# Nanobody edits against a *Campylobacter jejuni* hemagglutinin domain

The target is the filamentous hemagglutinin N-terminal domain-containing protein from *Campylobacter jejuni*; the binder is a nanobody.

Target sequence: MLYQVGGGKFTHGTSGTIHTSGNTVTITGKGQNHVIQWGGGFNIAQGESVNFTTSGKNYLNIAYQKDASKINGALNGGNNNIFLVNPMGVLIGKTGTITAGKFVASTTPLNDENVKTFFKARS

Starting nanobody, the first parent sequence, numbered sequentially along the chain: QVQLVETGGGLVQAGGSLRLSCAASGRSISNYYMAWFRQAPGTEREFVALIFTGGGKIYADSVKGRFVISRDNDKNMAYLQMNSLKSEDTAIYYCGAIPSGRDYYSVGAEAVDYWGQGTQVTVSS

The predicted pose of the binder on its target:
Amino acid sequence: MLYQVGGGKFTHGTSGTIHTSGNTVTITGKGQNHVIQWGGGFNIAQGESVNFTTSGKNYLNIAYQKDASKINGALNGGNNNIFLVNPMGVLIGKTGTITAGKFVASTTPLNDENVKTFFKARS
Amino acid sequence: QVQLVETGGGLVQAGGSLRLSCAASGRSISNYYMAWFRQAPGTEREFVALIFTGGGKIYADSVKGRFVISRDNDKNMAYLQMNSLKSEDTAIYYCGAIPSGRDYYSVGAEAVDYWGQGTQVTVSS
């Protein structure tokens, strides 16, 4: 299964929906804490949007890809807490805009145990 | 060592605009992400906006579409243009500098190495 800006899968017992329409990906988590693995990577081109439609929820986005995640479009996180993990880094370009209650980017890879405990150690 | 001084605060009616400036000295801000936080009485200091060295921006949801962060590395300045001000925007606004080149980005106050003294913004209804 290949995921680009328009794809991803809730994992580690979390659930929700991910819907792609045109240049927009819409993410709605059903719980309080969410883990999404982006098999095709996490990149947002200029003119594209990724929207988290909930309020005050936590989203751990895991994107193990060969290059840094490039954010040149809109990451609309609302007041959700958005975490992005890419061991190759995260680059927020001049045209990129992020809205979030909290935004954290990290290059530290996570194993399954670290993912399961991720939100207990972080806010 | 970076020293930061905020200016541009004041009293403004709801719906109005203000532009805050953050003057840095001691070092060039070219190697720093610049951020604005605010604190109202009885609350914790909350994130408002951040601009990366390359110009990418992060906004708190409460200010998106109303506030615009910018920087001028040649003048060693960061700015916060505040439009459509609301009474809930009343706070002391702080400029912060965050070293670039970390393998970890956070919009929390704990990421800030250098703070300004703050400037009061009061929005009357």
């Amino acid at each position: 299964m290949l995921y680009q800006v328009g794809g991803g899968k809730f994992t580690h017992g979390t659930s929700g929906t991910i819907h792609t329409s045109g240049n927009t990906v819409t993410i709605t988590g059903k719980g309080q804490n969410h883990v999404i693995q982006w098999g095709g990577g996490f990149n947002i081109a200029q003119g594209e949007s990724v929207n988290f439609t909930t309020s005050g929820k936590n989203y751990l986005n895991i994107a193990y890809q060969k290059d840094a995640s490039k954010i040149n479009g809109a990451l609309n996180g609302g007041n959700n807490n958005i975490f992005l993990v890419n061991p190759m880094g995260v680059l927020i370009g001049k045209t990129g805009t992020i809205t979030a209650g909290k935004f954290v980017a990290s290059t530290t890879p996570l194993n399954d145990e670290n993912v399961k405990t991720f939100f207990k150690a972080r806010s | 060592q970076v020293q930061l001084v905020e200016t541009g605060g004041g009293l403004v009616q709801a719906g109005g605009s203000l532009r805050l400036s953050c003057a840095a000295s001691g070092r060039s801000i070219s190697n720093y992400y610049m951020a604005w936080f605010r604190q109202a009485p009885g609350t914790e200091r909350e994130f408002v906006a951040l601009i990366f060295t390359g110009g990418g921006k992060i906004y708190a949801d409460s200010v998106k579409g109303r506030f615009v962060i910018s920087r001028d590395n040649d003048k060693n300045m960061a700015y916060l243009q505040m439009n459509s001000l609301k009474s809930e925007d009343t706070a002391i606004y702080y400029c912060g500098a965050i070293p670039s080149g970390r393998d970890y980005y956070s919009v929390g106050a704990e990421a800030v190495d250098y703070w300004g003294q703050g400037t009061q913004v009061t929005v009357s209804s």

The structures here are computed, and every change in binding was judged by a structure prediction model's scoring of the interface, not by a laboratory measurement.

## Round 1: Phe52 to Trp

Phe52 sits in the nanobody's CDR2, where its ring rests against the target's Ile92. The edit exchanges one large aromatic side chain for a larger one.

In silico, the variant performs about the same as the parent sequence, which stays in place. Trp52 still covers Ile92. Nearby, binder Gly56 gains a backbone hydrogen bond with Ile92, and binder Ile58 now packs against it too. The likely reason for so little change is that one flat, greasy ring has replaced another.

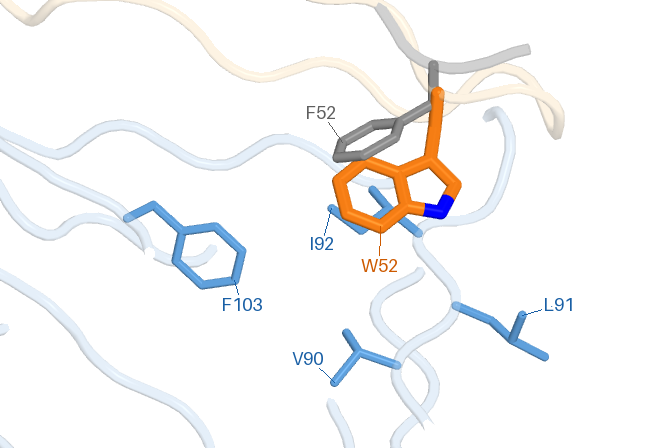
Close-up of Phe52 to Trp, with the old side chain in gray, the new one in orange and target residues Val90, Leu91, Ile92 and Phe103 in blue. In every panel, a dashed line is a polar contact in that particular model; some don't hold up in repeat predictions, and the text doesn't count them.

## Round 2: Gly55 to Arg

Gly55, also in CDR2, has no side chain and only grazes the target's Gly93 and Lys94. Arginine brings a long, positively charged one.

The edit is computed to be highly unfavorable, so the parent sequence is kept. The model doesn't place Arg55 with confidence, leaving no new contacts to interpret. A plausible reason is that a bulky, positive side chain fits poorly in a tight spot beside a lysine.

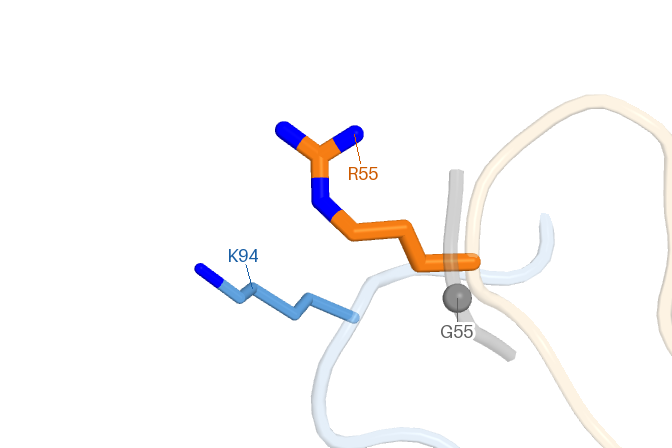
Close-up of Gly55 to Arg, with target residue Lys94.

## Round 3: Asp103 to Ile

Asp103 lies in CDR3. It packs against the target's Thr107 and shares a backbone hydrogen bond with it. Isoleucine replaces the acidic side chain with a purely hydrophobic one.

The variant ranks worse than the parent sequence, which carries on unchanged. Ile103 has no reliable modelled position, so its contacts can't be read. Aspartate probably suits this polar threonine better than an aliphatic side chain does.

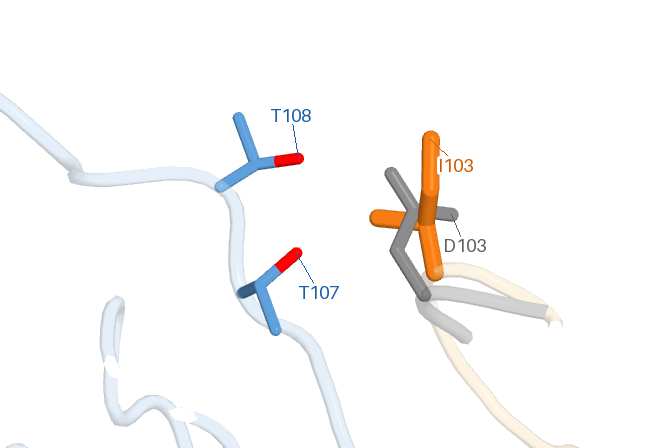
Close-up of Asp103 to Ile, with target residues Thr107 and Thr108.

## Round 4: Phe52 to Leu

This edit returns to Phe52 and its packing on the target's Ile92, this time replacing the ring with a smaller, branched aliphatic side chain.

Leu52 is predicted to bind far better, and the edit is carried into a new parent sequence. It still packs on Ile92, where binder Gly56 adds a backbone hydrogen bond and binder Ile58 adds packing. Binder Asp61 loses its packing on the target's Thr99 but gains a backbone hydrogen bond with Ala100. Leucine's compact shape may simply match isoleucine better than a ring does.

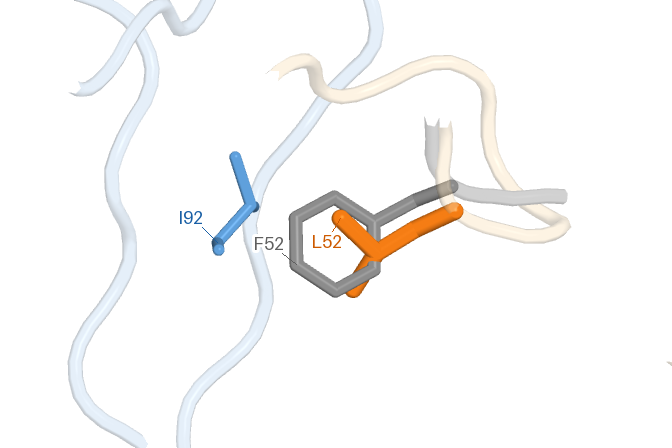
Close-up of Phe52 to Leu, with target residue Ile92.

## Round 5: Gly54 to Asp

Gly54 in CDR2 makes only light contact with the target's Gly93 and Lys94. Aspartate adds a short, negatively charged side chain near that lysine.

The edit is predicted to diminish binding sharply, and the parent sequence stands. Asp54 lightly touches Ile92 as well as Gly93 and Lys94, while binder Tyr105 gains packing on Ile92. These contacts don't explain the drop; opposite charges near Lys94 might even have been expected to help.

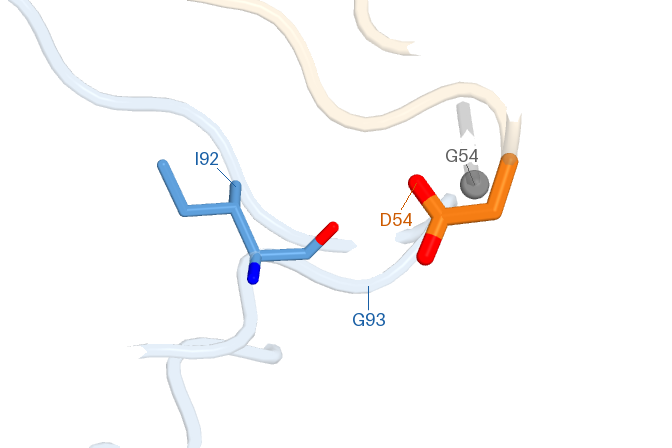
Close-up of Gly54 to Asp, with target residues Ile92 and Gly93.

## Round 6: Tyr105 to Trp

Tyr105 in CDR3 packs on the target's Phe103 and Ala105, and its backbone hydrogen-bonds with Ala105. Tryptophan offers a broader aromatic surface without the tyrosine's hydroxyl.

Trp105 outperforms the parent sequence in silico and joins the new one. It keeps all those contacts and adds packing on Ile92. In exchange, binder Gly56 loses its backbone hydrogen bond with Ile92, and binder Asp61 loses its packing on Asn79 and its backbone hydrogen bond with Ala100. The extra hydrophobic surface probably outweighs those losses.

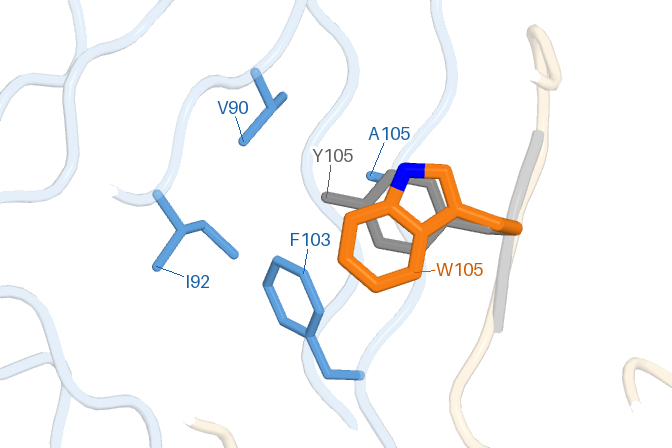
Close-up of Tyr105 to Trp, with target residues Val90, Ile92, Phe103 and Ala105.

## Round 7: Leu52 to Trp

Leu52 now shares the target's Ile92 with binder Trp105. This edit puts a second tryptophan beside the first.

The variant ranks far worse, and the parent sequence keeps Leu52. Trp52 packs on Val90 as well as Ile92, binder Gly56 regains its backbone hydrogen bond with Ile92, and binder Asp61 packs on Thr99. However, Trp105 no longer packs on Ile92. Two large rings may be competing for the same small hydrophobic patch.

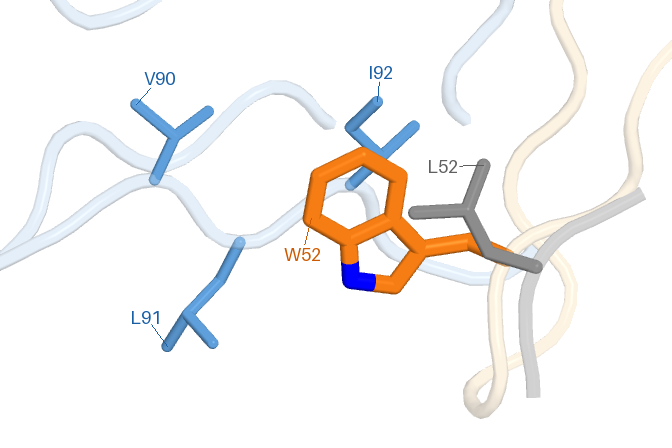
Close-up of Leu52 to Trp, with target residues Val90, Leu91 and Ile92.

## Round 8: Tyr59 to Ser

Tyr59, at the end of CDR2, forms backbone hydrogen bonds with the target's Ile98 and Ala100. Serine keeps a hydroxyl but removes the aromatic ring.

The edit is computed to be unfavorable, and the parent sequence is retained. Both backbone hydrogen bonds survive, so they can't account for the decline. Loss of the ring's bulk is the likelier cause.

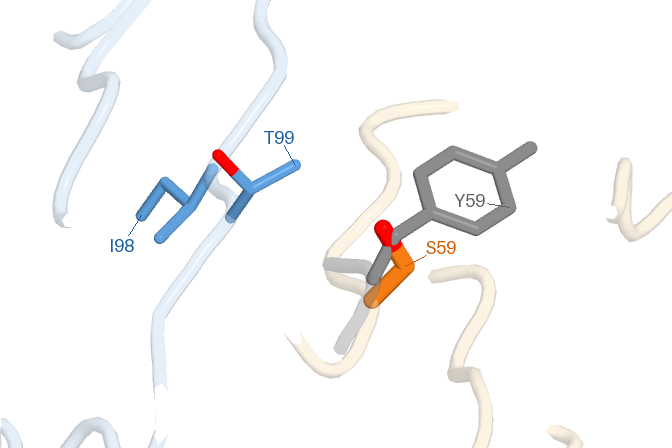
Close-up of Tyr59 to Ser, with target residues Ile98 and Thr99.

## Round 9: Val107 to Thr

Val107 in CDR3 packs on the target's Lys102 and makes a backbone hydrogen bond with Phe103. Threonine is close in size but carries a hydroxyl.

Thr107 is predicted to boost binding, and it enters the new parent sequence. The backbone hydrogen bond remains, and the threonine side chain adds another to the backbone of Phe103. Binder Glu110 also gains a salt bridge with Lys102, while binder Lys64 loses its hydrogen bond to Asn76. The added hydroxyl offers a reasonable explanation for the gain.

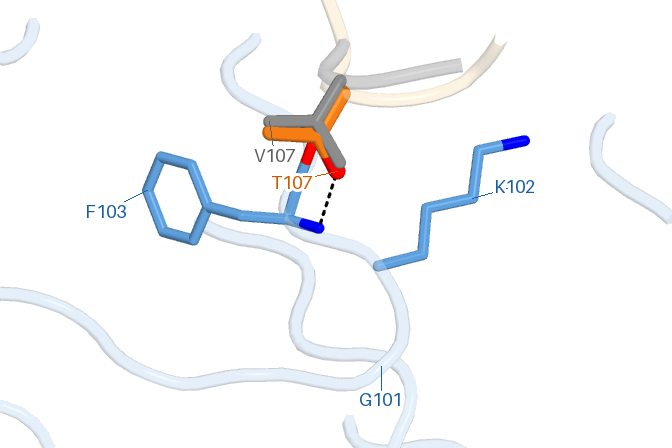
Close-up of Val107 to Thr, with target residues Gly101, Lys102 and Phe103.

## Round 10: Ile58 to Gln

Ile58 in CDR2 packs on the target's Ile98 and Phe103. Glutamine is similarly sized but ends in a polar amide.

The variant is predicted to bind far worse, and the parent sequence holds. No trustworthy placement emerges for Gln58. The probable problem is a polar group set against two hydrophobic neighbors.

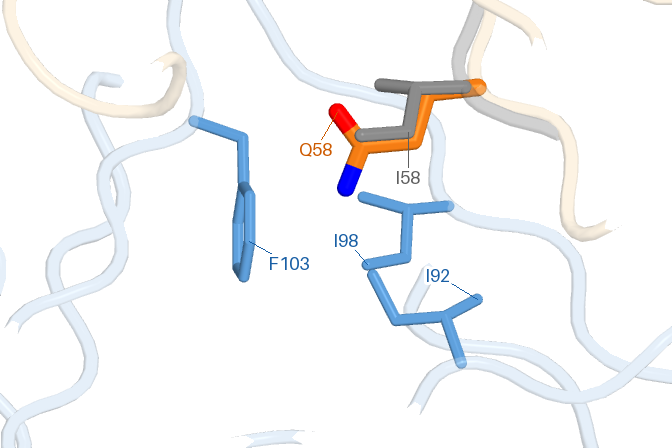
Ile58 to Gln, the variant laid onto the earlier design's pose, with target residues Ile92, Ile98 and Phe103.

## Round 11: Gly56 to Leu

Gly56 in CDR2 lies lightly against the target's Ile92, Gly93, Lys94 and Gly96. Leucine fills that space with a hydrophobic side chain.

Leu56 greatly underperforms the parent sequence in silico and is dropped. Its position in the model is too uncertain to yield contacts. With glycine already so near the target, there may be no room for a side chain.

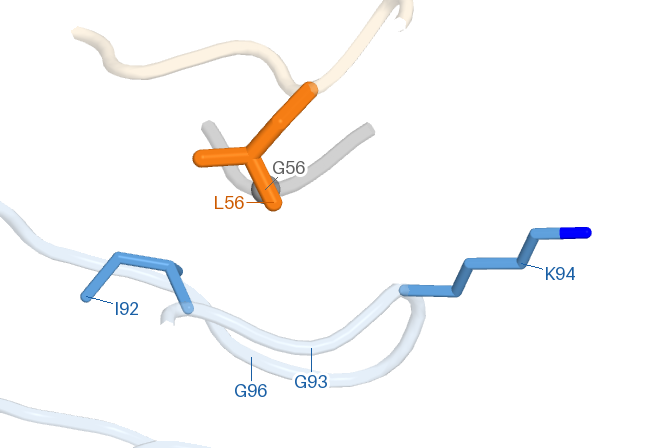
Close-up of Gly56 to Leu, with target residues Ile92, Gly93, Lys94 and Gly96.

## Round 12: Tyr104 to Ile

Tyr104 in CDR3 packs on the target's Val104 and Arg122. Isoleucine is smaller and has no ring.

The edit is computed to be strongly unfavorable, leaving the parent sequence as it was. Ile104 keeps Val104 and picks up Ser106 but loses Arg122. Elsewhere, binder Ile58 packs on Ile92 and binder Lys64 hydrogen-bonds to Asn76. Losing the aromatic contact with Arg122 may contribute, though the size of the drop isn't fully explained.

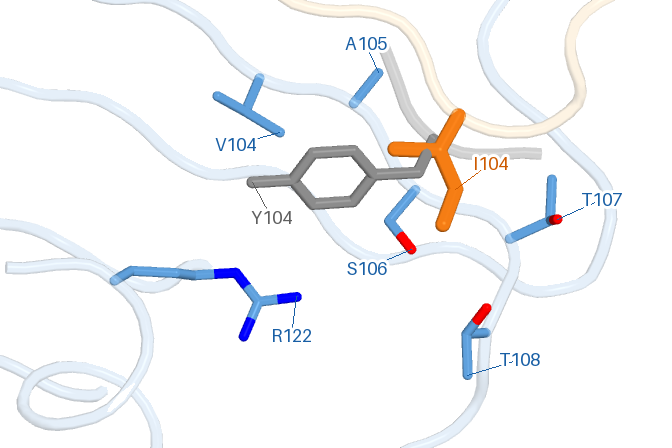
Close-up of Tyr104 to Ile, with target residues Val104, Ala105, Ser106, Thr107, Thr108 and Arg122.

## Round 13: Tyr59 to Ala

In the current parent sequence, Tyr59 packs on the target's Thr97 and keeps its backbone hydrogen bonds with Ile98 and Ala100. Alanine cuts the side chain to a single methyl group.

Ala59 ranks far worse, and Tyr59 stays. The model gives no dependable view of the new contacts. As with serine, the missing aromatic bulk is the simplest explanation.

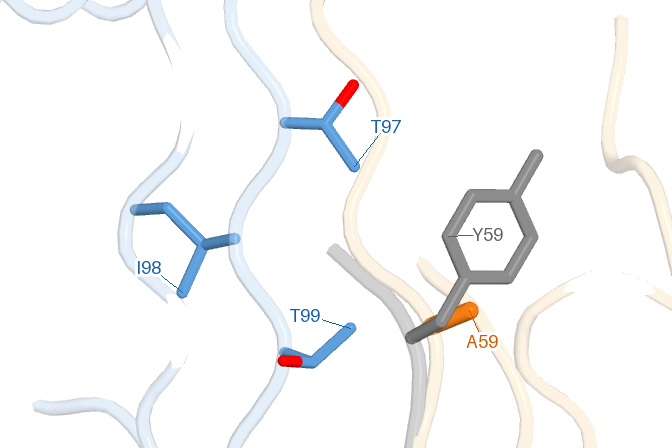
Tyr59 to Ala, the variant laid onto the earlier design's pose, with target residues Thr97, Ile98 and Thr99.

## Round 14: Leu52 to Phe

Leu52 packs on the target's Ile92. This edit restores the original phenylalanine, now alongside Trp105 and Thr107.

The variant is predicted to bind worse, so Leu52 remains in the parent sequence. Phe52 still packs on Ile92 and binder Asp61 gains packing on Thr99, but Trp105 loses Ile92. As with tryptophan here, a ring may crowd Trp105.

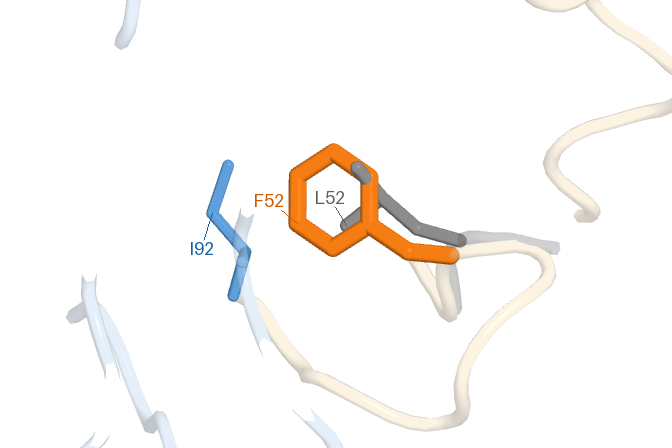
Close-up of Leu52 to Phe, with target residue Ile92.

## Round 15: Lys57 to Val

Lys57 in CDR2 forms backbone hydrogen bonds with the target's Gly96 and Ile98. Valine replaces its long, charged side chain with a short hydrophobic one.

Val57 underperforms in silico, and the parent sequence is kept. Both backbone hydrogen bonds persist, and Val57 adds packing on Thr97. Binder Asp61 packs on Thr99, Lys64 hydrogen-bonds to Asn76 and Thr107 packs on Phe103. The contacts therefore offer no reason for the decline.

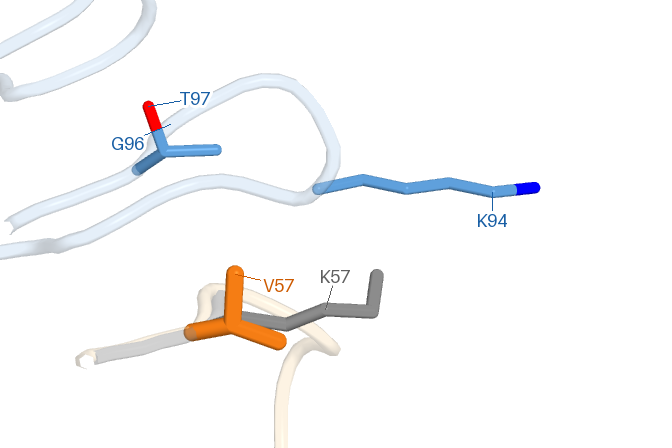
Close-up of Lys57 to Val, with target residues Lys94, Gly96 and Thr97.

## Round 16: Tyr104 to Leu

Tyr104, packed on the target's Val104 and Arg122, is edited again, this time to a flexible aliphatic side chain.

The result is roughly level with the parent sequence, which is left unchanged. Leu104 has only light contact with Val104, Ala105 and Ser106, and none is recorded with Arg122. Because isoleucine also lost Arg122 but fared far worse, that contact alone can't explain both outcomes.

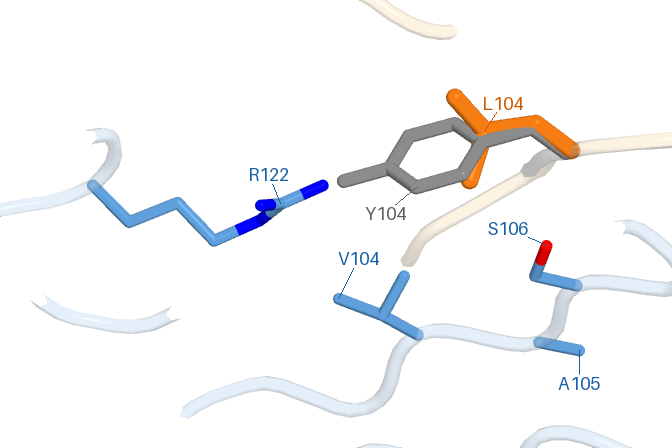
Close-up of Tyr104 to Leu, with target residues Val104, Ala105, Ser106 and Arg122.

## Round 17: Gly54 to Lys

Gly54 still sits lightly against the target's Gly93 and Lys94. Lysine adds a long, positively charged side chain.

Computed binding is about the same, and the parent sequence keeps its glycine. Lys54 makes slight contact with Ile92 and Lys94. These contacts don't show why lysine is tolerated here when aspartate was not.

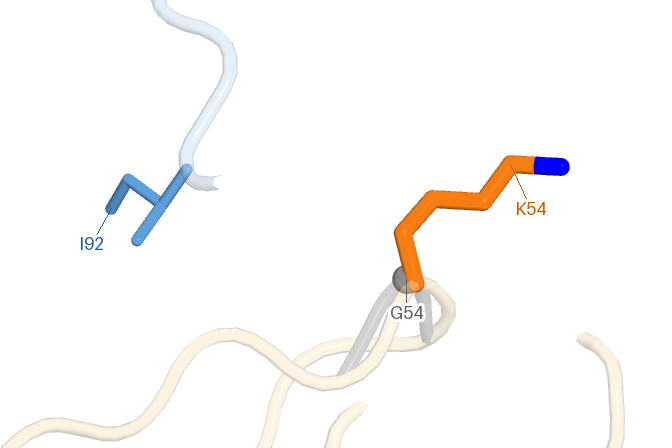
Close-up of Gly54 to Lys, with target residue Ile92.

## Round 18: Gly56 to Asp

Gly56 remains close to the target's Ile92, Gly93, Lys94 and Gly96. Aspartate adds a compact, negatively charged side chain.

The edit is predicted to diminish binding severely, and Gly56 is retained. Asp56 can't be placed with confidence. Since hydrophobic leucine also failed here in the predictions, lack of space is a likelier explanation than charge.

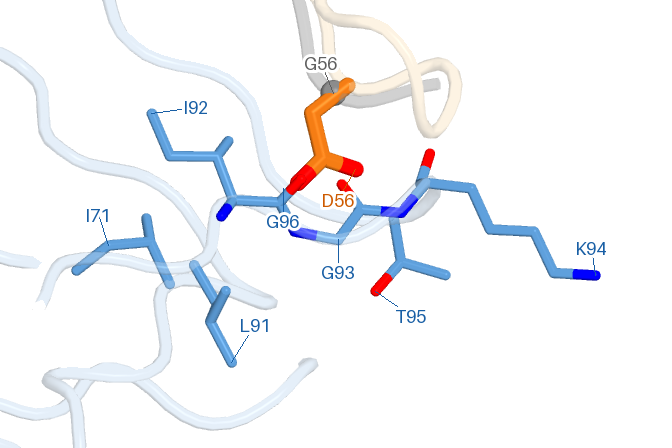
Gly56 to Asp, the variant laid onto the earlier design's pose, with target residues Ile71, Leu91, Ile92, Gly93, Lys94, Thr95 and Gly96.

## The best design

The overall best is the parent sequence reached in round 9, carrying Phe52 to Leu, Tyr105 to Trp and Val107 to Thr. It is predicted to bind far better than the starting nanobody.

Final nanobody sequence: QVQLVETGGGLVQAGGSLRLSCAASGRSISNYYMAWFRQAPGTEREFVALILTGGGKIYADSVKGRFVISRDNDKNMAYLQMNSLKSEDTAIYYCGAIPSGRDYWSTGAEAVDYWGQGTQVTVSS

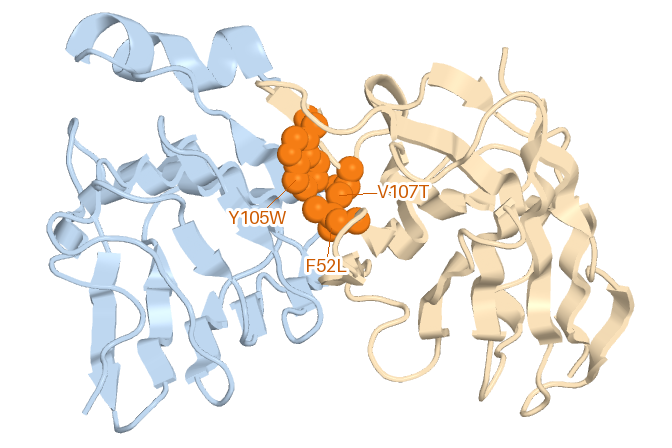
The whole final complex, with the target in pale blue, the binder in pale orange and the side chains that differ from the start shown as orange spheres.

## What this target wants from a binder

The predictions favor a hydrophobic center around the target's Ile92, Ile98 and Phe103. Binder position 52 does best with leucine; phenylalanine ranks lower both before and after Trp105 arrives, and tryptophan fares very badly beside it. Position 105 favors a broad aromatic side chain, with tryptophan ahead of tyrosine. Position 58 favors isoleucine over polar glutamine.

At position 59, the predictions favor keeping tyrosine, since backbone hydrogen bonds alone don't rescue serine. Position 104 is less clear: tyrosine and leucine are nearly equal, but isoleucine is much worse.

Polar chemistry matters toward the edges. Threonine at 107 can hydrogen-bond to the backbone of Phe103, and aspartate at 103 is preferred over isoleucine near Thr107. Lysine at 57 outranks valine for reasons the contacts don't reveal. Glu110 pairs with the target's Lys102 in the final model, but it was never varied, so its contribution is untested.

Around the target's Gly93 and Lys94, the predictions favor glycine at binder positions 55 and 56 and advise against the side chains tried there. Position 54 accepts lysine without benefit but not aspartate, so a nearby opposite charge is no guarantee of improvement.